Target sequence: MKSKELADRLREVILNGTWVANTNFKDQIQDMDFQGANLSLAGRNSIGLLAQHIHYYIAGVLEAFQSGQLTIRDKFSFDFSPFESQQQWKDFQESFWKDTEALAQIIQAMPDADLGEAFIDPKYGHMQRNIDGLIEHSYYHLGQVALLKKMIAQQNGVE

Starting nanobody sequence: QVQLQESGGGLVQAGGSLRLSCAASGTISGKGLTGWYRQAPGKQREWVAGILTDGYTMYADFVKGRFTISRDNAKNTVFLQMNSLKPEDTAVYYCNRWDFSLPIDENPWGKGTQVTVSS

A model of the two together, with the target as the first chain:
């Protein structure tokens, strides 16, 4: 069933998979504290900002399926403040996991024929292409997160 | 498109409970997502909860375990059980459904059912 496989691929990159990238977002960030999430090395986007960036698209597509309106815009996709507390960071993580699973559940419930239909706004092409794009975009930033995490660890080990 | 009608609203004191119903006027034969929404005076309509045909449920964060969405497949009816009601829950409550075989944005909103929570 193509819809279930597509949903499982979304779960893989965010929640639980290791097959494609040897890791996922949850593995990379669930044990990190908020100070680590906010670190910016050499002016690069922090791990926390990259996680918020990916969640922005997941939550936006989820909201579109729940409400019928796509409200996100690419120009706002990095417009997030640093985390102010460990509780705020944990609350964000829980939202990230919850929204990902909810979106995966909607995707897997779609008949396979609907994957060829227009995405919410036809100018964005077909349903499957947009979901594929979301998954592929997530892997792109997962690579950045994994690299940044190693760089932070090396920085601390050089003391 | 199946017509949906909300009922079960009313006046209740804070801490009380209400059960809203979303009844279909026709046959629902396909997979879909049914949602509850609310709109308070002067505010935008906001999503409250949703349920998939297979029974998976979703809730907005502000619900905090106080509301439960459920369905009776035999009657084509979706319910919202609202417990521990607060004055800020006062709103007109609407249901709507996305049938996955149809465009997501095709169903008109009904009149809703008024929920009023007195302090």
């Amino acid at each position: 069933m193509k819809s279930k496989e597509l949903a499982d691929r979304l779960r893989e990159v965010i929640l639980n998979g290791t097959w494609v990238a040897n890791t996922n977002f949850k593995d990379q960030i669930q044990d990190m504290d908020f100070q680590g999430a906010n670190l910016s090395l050499a002016g690069r986007n922090s791990i926390g900002l990259l996680a918020q960036h990916i969640h922005y698209y997941i939550a936006g597509v989820l909201e579109a399926f729940q409400s019928g309106q796509l409200t996100i815009r690419d120009k706002f996709s990095f417009d997030f403040s640093p985390f102010e507390s460990q509780q705020q960071w944990k609350d964000f993580q829980e939202s990230f996991w919850k929204d990902t699973e909810a979106l995966a559940q909607i995707i897997q419930a779609m008949p396979d024929a609907d994957l060829g239909e227009a995405f919410i706004d036809p100018k964005y092409g077909h349903m499957q292409r947009n979901i594929d794009g979301l998954i592929e975009h997530s892997y792109y930033h997962l690579g950045q997160v994994a690299l940044l995490k190693k760089m932070i660890a090396q920085q601390n080990g050089v003391e | 498109q199946v017509q949906l009608q909300e009922s079960g609203g009313g006046l209740v004191q804070a801490g009380g409970s209400l059960r809203l119903s979303c009844a279909a006027s026709g046959t629902i034969s396909g997979k879909g997502l049914t949602g509850w929404y609310r709109q308070a005076p002067g505010k935008q309509r906001e999503w409250v909860a949703g349920i998939l045909t297979d029974g998976y449920t979703m809730y907005a964060d502000f619900v905090k375990g106080r509301f439960t969405i459920s369905r009776d497949n035999a009657k084509n009816t979706v319910f919202l059980q609202m417990n521990s009601l607060k004055p800020e829950d006062t709103a007109v409550y609407y249901c709507n459904r996305w049938d996955f075989s149809l465009p997501i944005d095709e169903n008109p909103w009904g009149k809703g059912t008024q929920v009023t929570v007195s302090s």

The target is a DUF1572 domain-containing protein from an unclassified Gilvibacter. The site combines helical surface, including target residues A64 to S67, A102, Q105, I106 and A109, with loops carrying G68, M110, P111 and E117 to D121. Each chain is numbered sequentially, without an antibody numbering scheme. All structures and binding changes here are computed predictions, not measurements.

## Step 1: W98R

Once W98R is in the sequence, predicted affinity is higher than for the starting design. In CDR3, the tryptophan rests against target F65 and M110, whereas arginine hydrogen-bonds to the backbone of F65. Carbonyls near a helix end often lack partners, which may favor a long hydrogen-bond donor. This variant becomes the current lead.

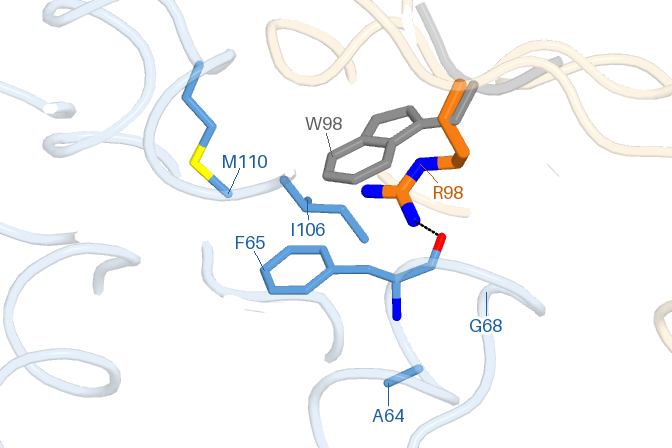
W98R is shown with the old side chain in gray, the new in orange, and target A64, F65, G68, I106 and M110 in blue. Only one of the repeated predictions is pictured each time, with dashes for its possible hydrogen bonds; the discussion ignores those that don't recur across predictions.

## Step 2: Y56L

One would expect the Y56L variant to bind far more weakly than the current lead. This CDR2 tyrosine lies against target A102 and Q105, and with leucine the nanobody cannot be placed reliably. A broad ring probably covers this helix face better than a branched chain, so tyrosine stays.

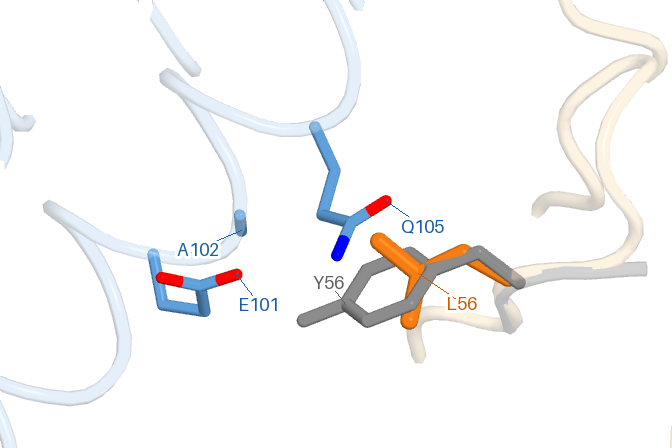
Y56L is overlaid on the lead's pose beside target E101, A102 and Q105.

## Step 3: P103T

The P103T variant is predicted to bind better. The CDR3 proline has no stable contact, and threonine only grazes target I120. Nearby, binder F100 picks up target A109 and P111 and binder L102 meets target F65, although binder Y37 and S101 lose contacts. Removing proline's constraint may let the loop settle differently. The mutation is kept.

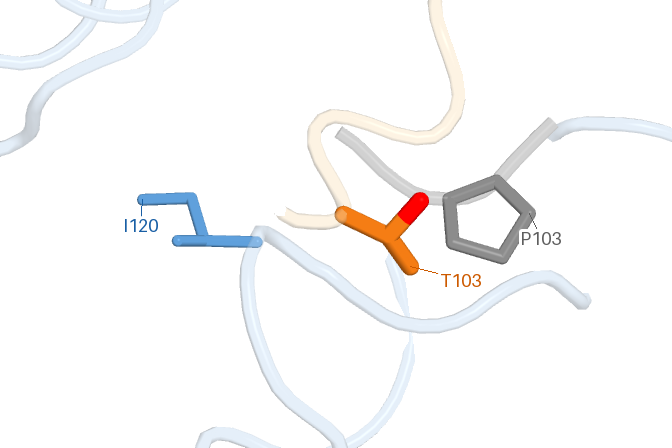
P103T is shown with target I120.

## Step 4: T34M and T57P

With T34M and T57P in place, computed affinity rises. Neither position, in CDR1 and CDR2 respectively, holds a target contact before or after, but binder R98 gains a hydrogen bond to the backbone of target S67. The effect seems indirect and cannot be assigned to either mutation alone. Both are carried forward.

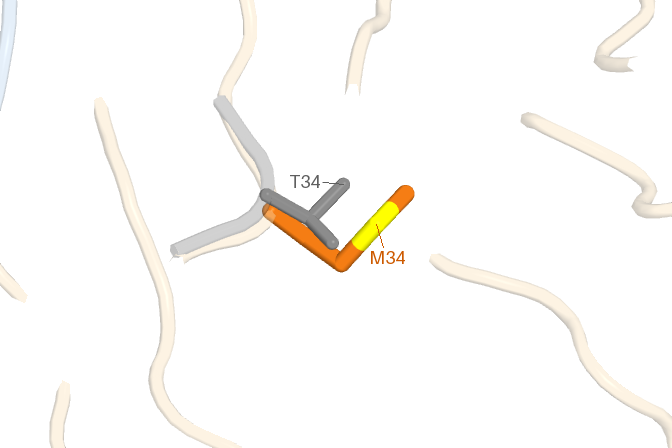
T34M is shown with no target residue close enough to draw.

## Step 5: M58A

M58A would be expected to weaken binding greatly. The CDR2 methionine reaches target A102 and I106, while the alanine variant has no dependable bound structure. A methyl group is probably too short to cover this nonpolar patch. The lead keeps methionine.

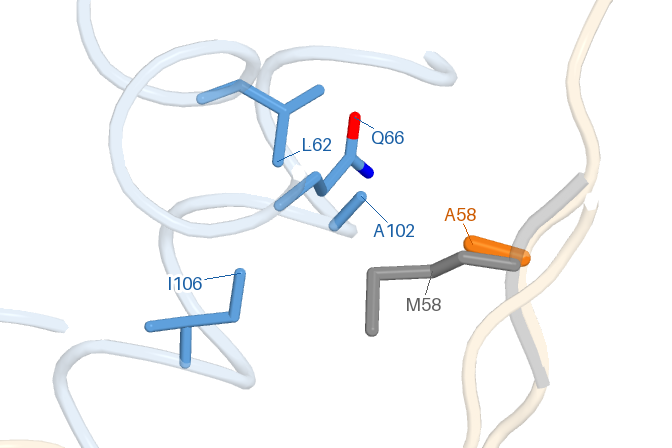
M58A is overlaid on the lead's pose near target L62, Q66, A102 and I106.

## Step 6: L33S and Y56L

The variant carrying L33S and Y56L is predicted to bind far worse. In the lead, CDR1 residue L33 touches target Q66, and binder Y56 covers target A102 and Q105. The double mutant has no convincing placement and is dropped. Since Y56L is already very damaging alone, this step says little about serine.

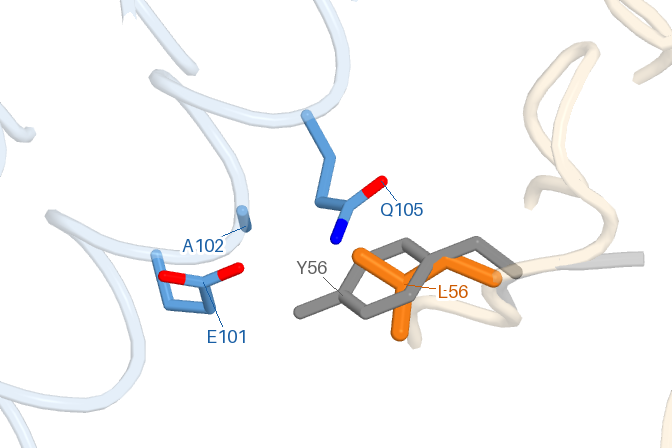
Y56L, from the double mutant, is overlaid on the lead's pose by target E101, A102 and Q105.

## Step 7: L33S

Once L33S alone is introduced, modelled affinity falls sharply. Leucine sits against target Q66, but with serine the binding arrangement becomes uncertain. This mutation is therefore harmful by itself, perhaps because a small polar group leaves leucine's space unfilled. The lead is unchanged.

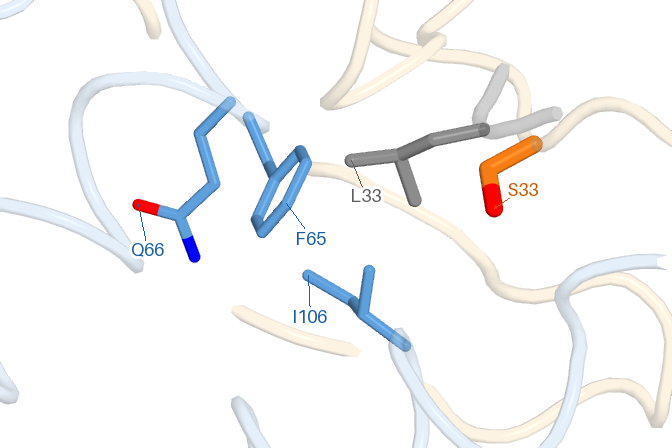
L33S is overlaid on the lead's pose next to target F65, Q66 and I106.

## Step 8: L102K

One would expect the L102K variant to bind more tightly than the current lead. The CDR3 leucine leans on target A64 and I120, whereas lysine forms a backbone-to-backbone hydrogen bond with I120. Among other shifts, binder R98 trades its bond to the target S67 backbone for one to A64. Because lysine bonds through its main chain, the gain may reflect loop positioning more than charge. L102K joins the lead.

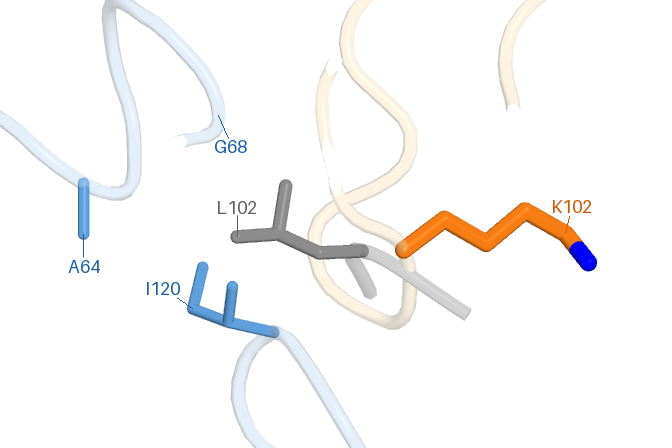
L102K is shown with target A64, G68 and I120.

## Step 9: L33I

The L33I variant is computed to bind much worse. Leucine now only brushes target F65, Q66 and I106, while isoleucine packs against F65 and I106. Contacts shift elsewhere too, with binder L52 losing target A109 and binder F100 trading target F65 for A109. These changes do not clearly explain so large a drop. Leucine stays.

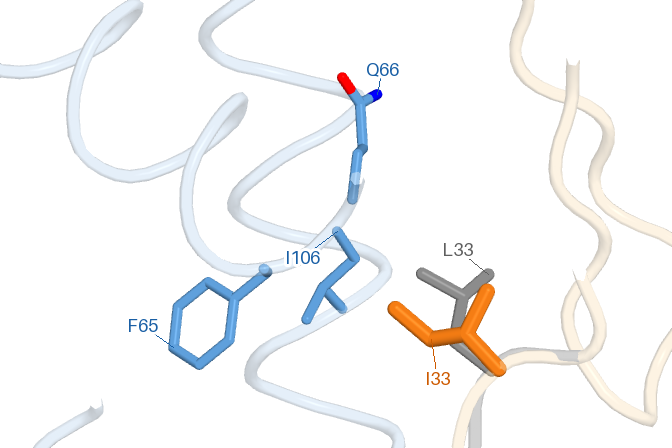
L33I appears beside target F65, Q66 and I106.

## Step 10: L52R

With L52R in the sequence, predicted affinity is far lower. This CDR2 leucine nestles among target Q105, I106 and A109, and the arginine variant yields no trustworthy complex. A long, charged side chain probably suits this largely nonpolar surface poorly. The mutation is discarded.

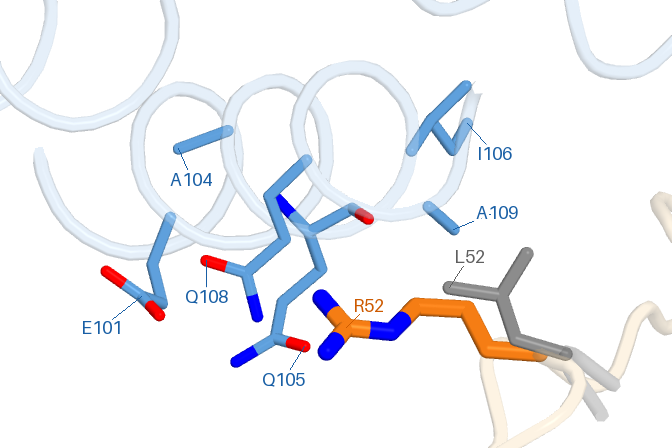
L52R is overlaid on the lead's pose among target residues including Q105, I106 and A109.

## Step 11: S101M

Weaker binding is expected for S101M. The CDR3 serine touches target A118, whereas methionine lies against target D114 and E117, and binder K31 loses target A109. A larger hydrophobic group may be a poor neighbor for these acidic residues. Serine is retained.

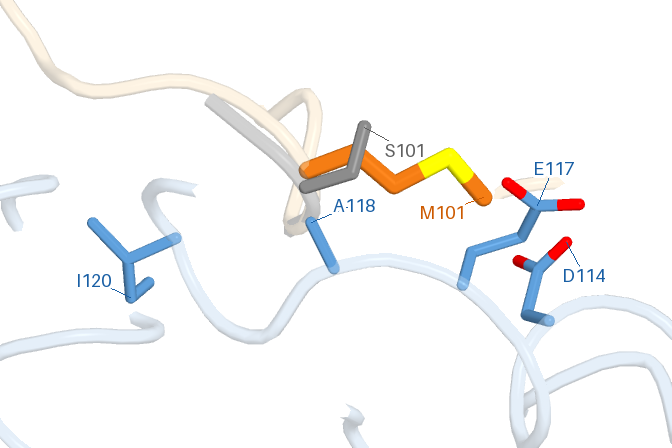
S101M is shown with target D114, E117, A118 and I120.

## Step 12: R98H

The R98H variant is predicted to bind far worse. Arginine hydrogen-bonds to the backbone of target A64 and F65 while lying along Q66 and S67. With histidine, no reliable binding mode emerges. Like the original tryptophan, it probably lacks the flexible reach and multiple donors that suit this spot. Arginine stays.

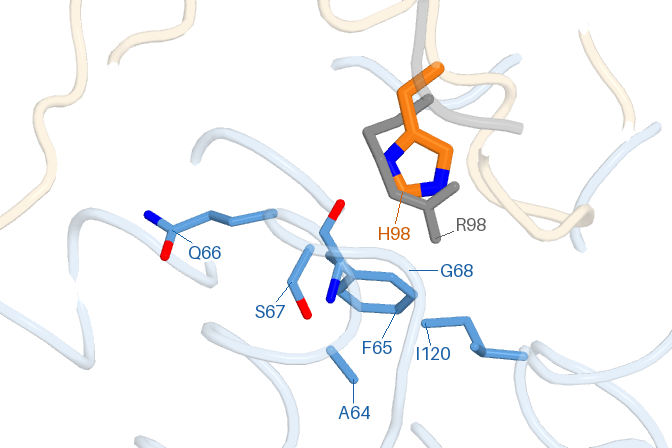
R98H is shown with target A64 through G68 and I120.

## Step 13: Y56N

Once Y56N is present, computed affinity drops steeply. Asparagine hydrogen-bonds to target Q105 but gives up tyrosine's packing against target A102 and Q105. Together with Y56L, this suggests that neither a polar bond nor an aliphatic group replaces the aromatic surface. The lead keeps tyrosine.

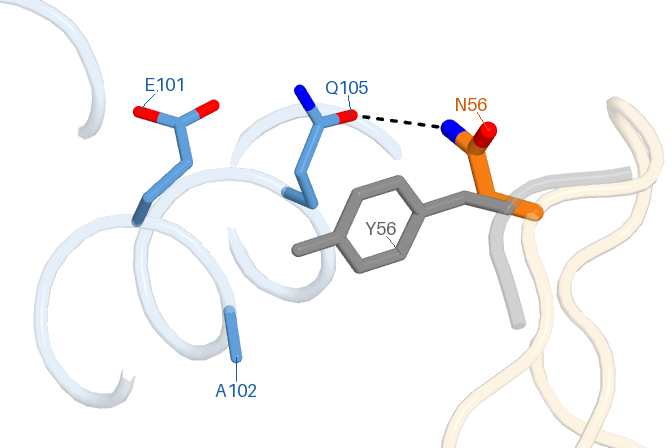
Y56N appears beside target E101, A102 and Q105.

## Step 14: L33Y

One would expect the L33Y variant to bind much more weakly. Leucine lightly touches target F65, Q66 and I106, and tyrosine leaves the complex poorly defined. With smaller, differently branched and larger replacements all disfavored, leucine's particular shape seems to matter, and it is kept.

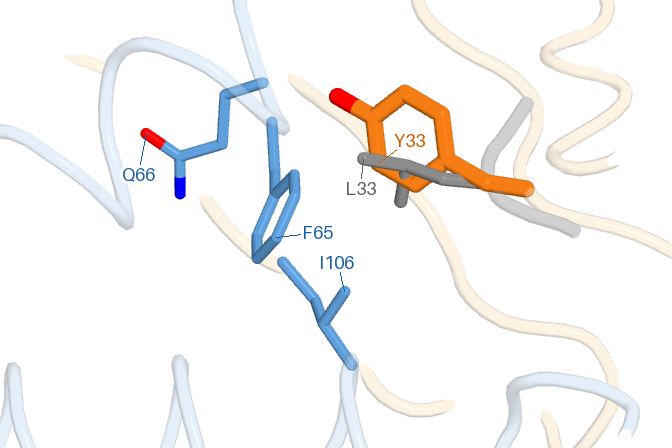
L33Y is overlaid on the lead's pose near target F65, Q66 and I106.

## Step 15: K102T

The K102T variant is modelled as binding worse. Threonine loses lysine's backbone bond to target I120 and finds no lasting contact, while binder R98 loses its bonds to target A64 and F65. A side chain branched close to the backbone may reshape CDR3. Lysine remains.

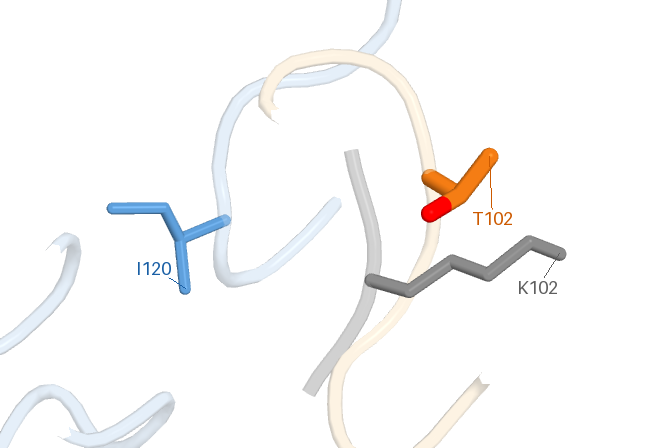
K102T is shown with target I120.

## Step 16: S101V

With S101V in place, predicted affinity is lower. Like methionine, valine exchanges target A118 for D114 and E117, and binder R98 also loses its bond to target A64. This again suggests that a small polar residue fits best beside the acidic patch, so serine stays.

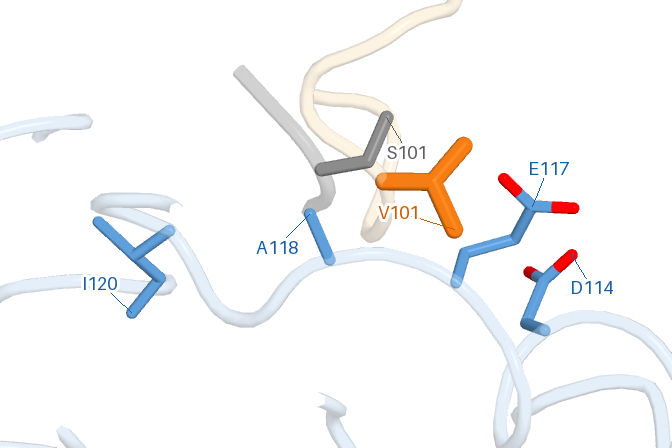
S101V appears beside target D114, E117, A118 and I120.

## Step 17: K31F

One would expect the K31F variant to bind about as tightly as the current lead. The CDR1 lysine touches target A109, while phenylalanine makes no persistent contact, so that interaction seems to contribute little. The mutation is not adopted.

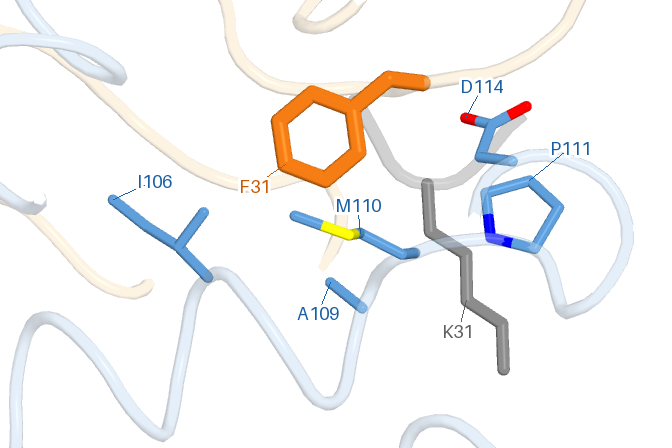
K31F is shown with target I106, A109, M110, P111 and D114.

## The resulting design

The best design carries T34M, T57P, W98R, L102K and P103T. It is predicted to bind far better than the start, and its interface is modelled with confidence.

Final sequence: QVQLQESGGGLVQAGGSLRLSCAASGTISGKGLMGWYRQAPGKQREWVAGILTDGYPMYADFVKGRFTISRDNAKNTVFLQMNSLKPEDTAVYYCNRRDFSKTIDENPWGKGTQVTVSS

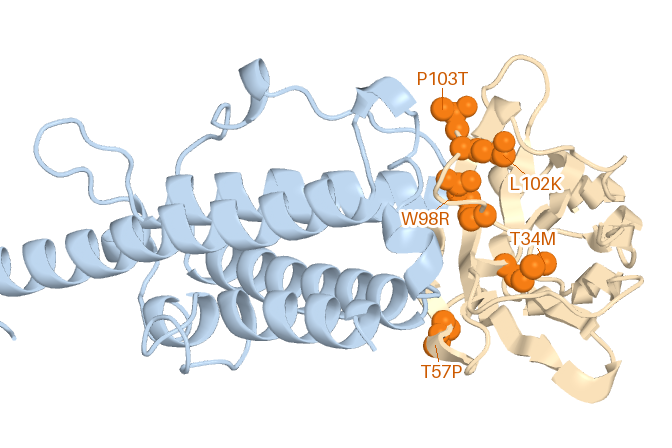
The final complex shows the target in pale blue, the binder in pale orange and the mutated side chains as orange spheres.

The predictions favor a binder that covers the target helix from A102 to A109 with sizeable nonpolar or aromatic side chains, here L52, Y56 and M58. They also favor hydrogen bonds to the target's backbone: binder R98 reaches A64 and F65, and the main chain of binder F100, K102 and T103 pairs with I120. Binder Y37, W47 and I104 engage target Q66 to G68, though no mutation tests them, and the M34 and P57 pair appears to help indirectly.

On the binder, the predictions argue against shortening 58, charging 52, removing the ring at 56, putting a ring at 98, or placing hydrophobic groups at 101. They prefer lysine to leucine or threonine at 102, threonine to proline at 103, and leucine at 33 despite its light contacts.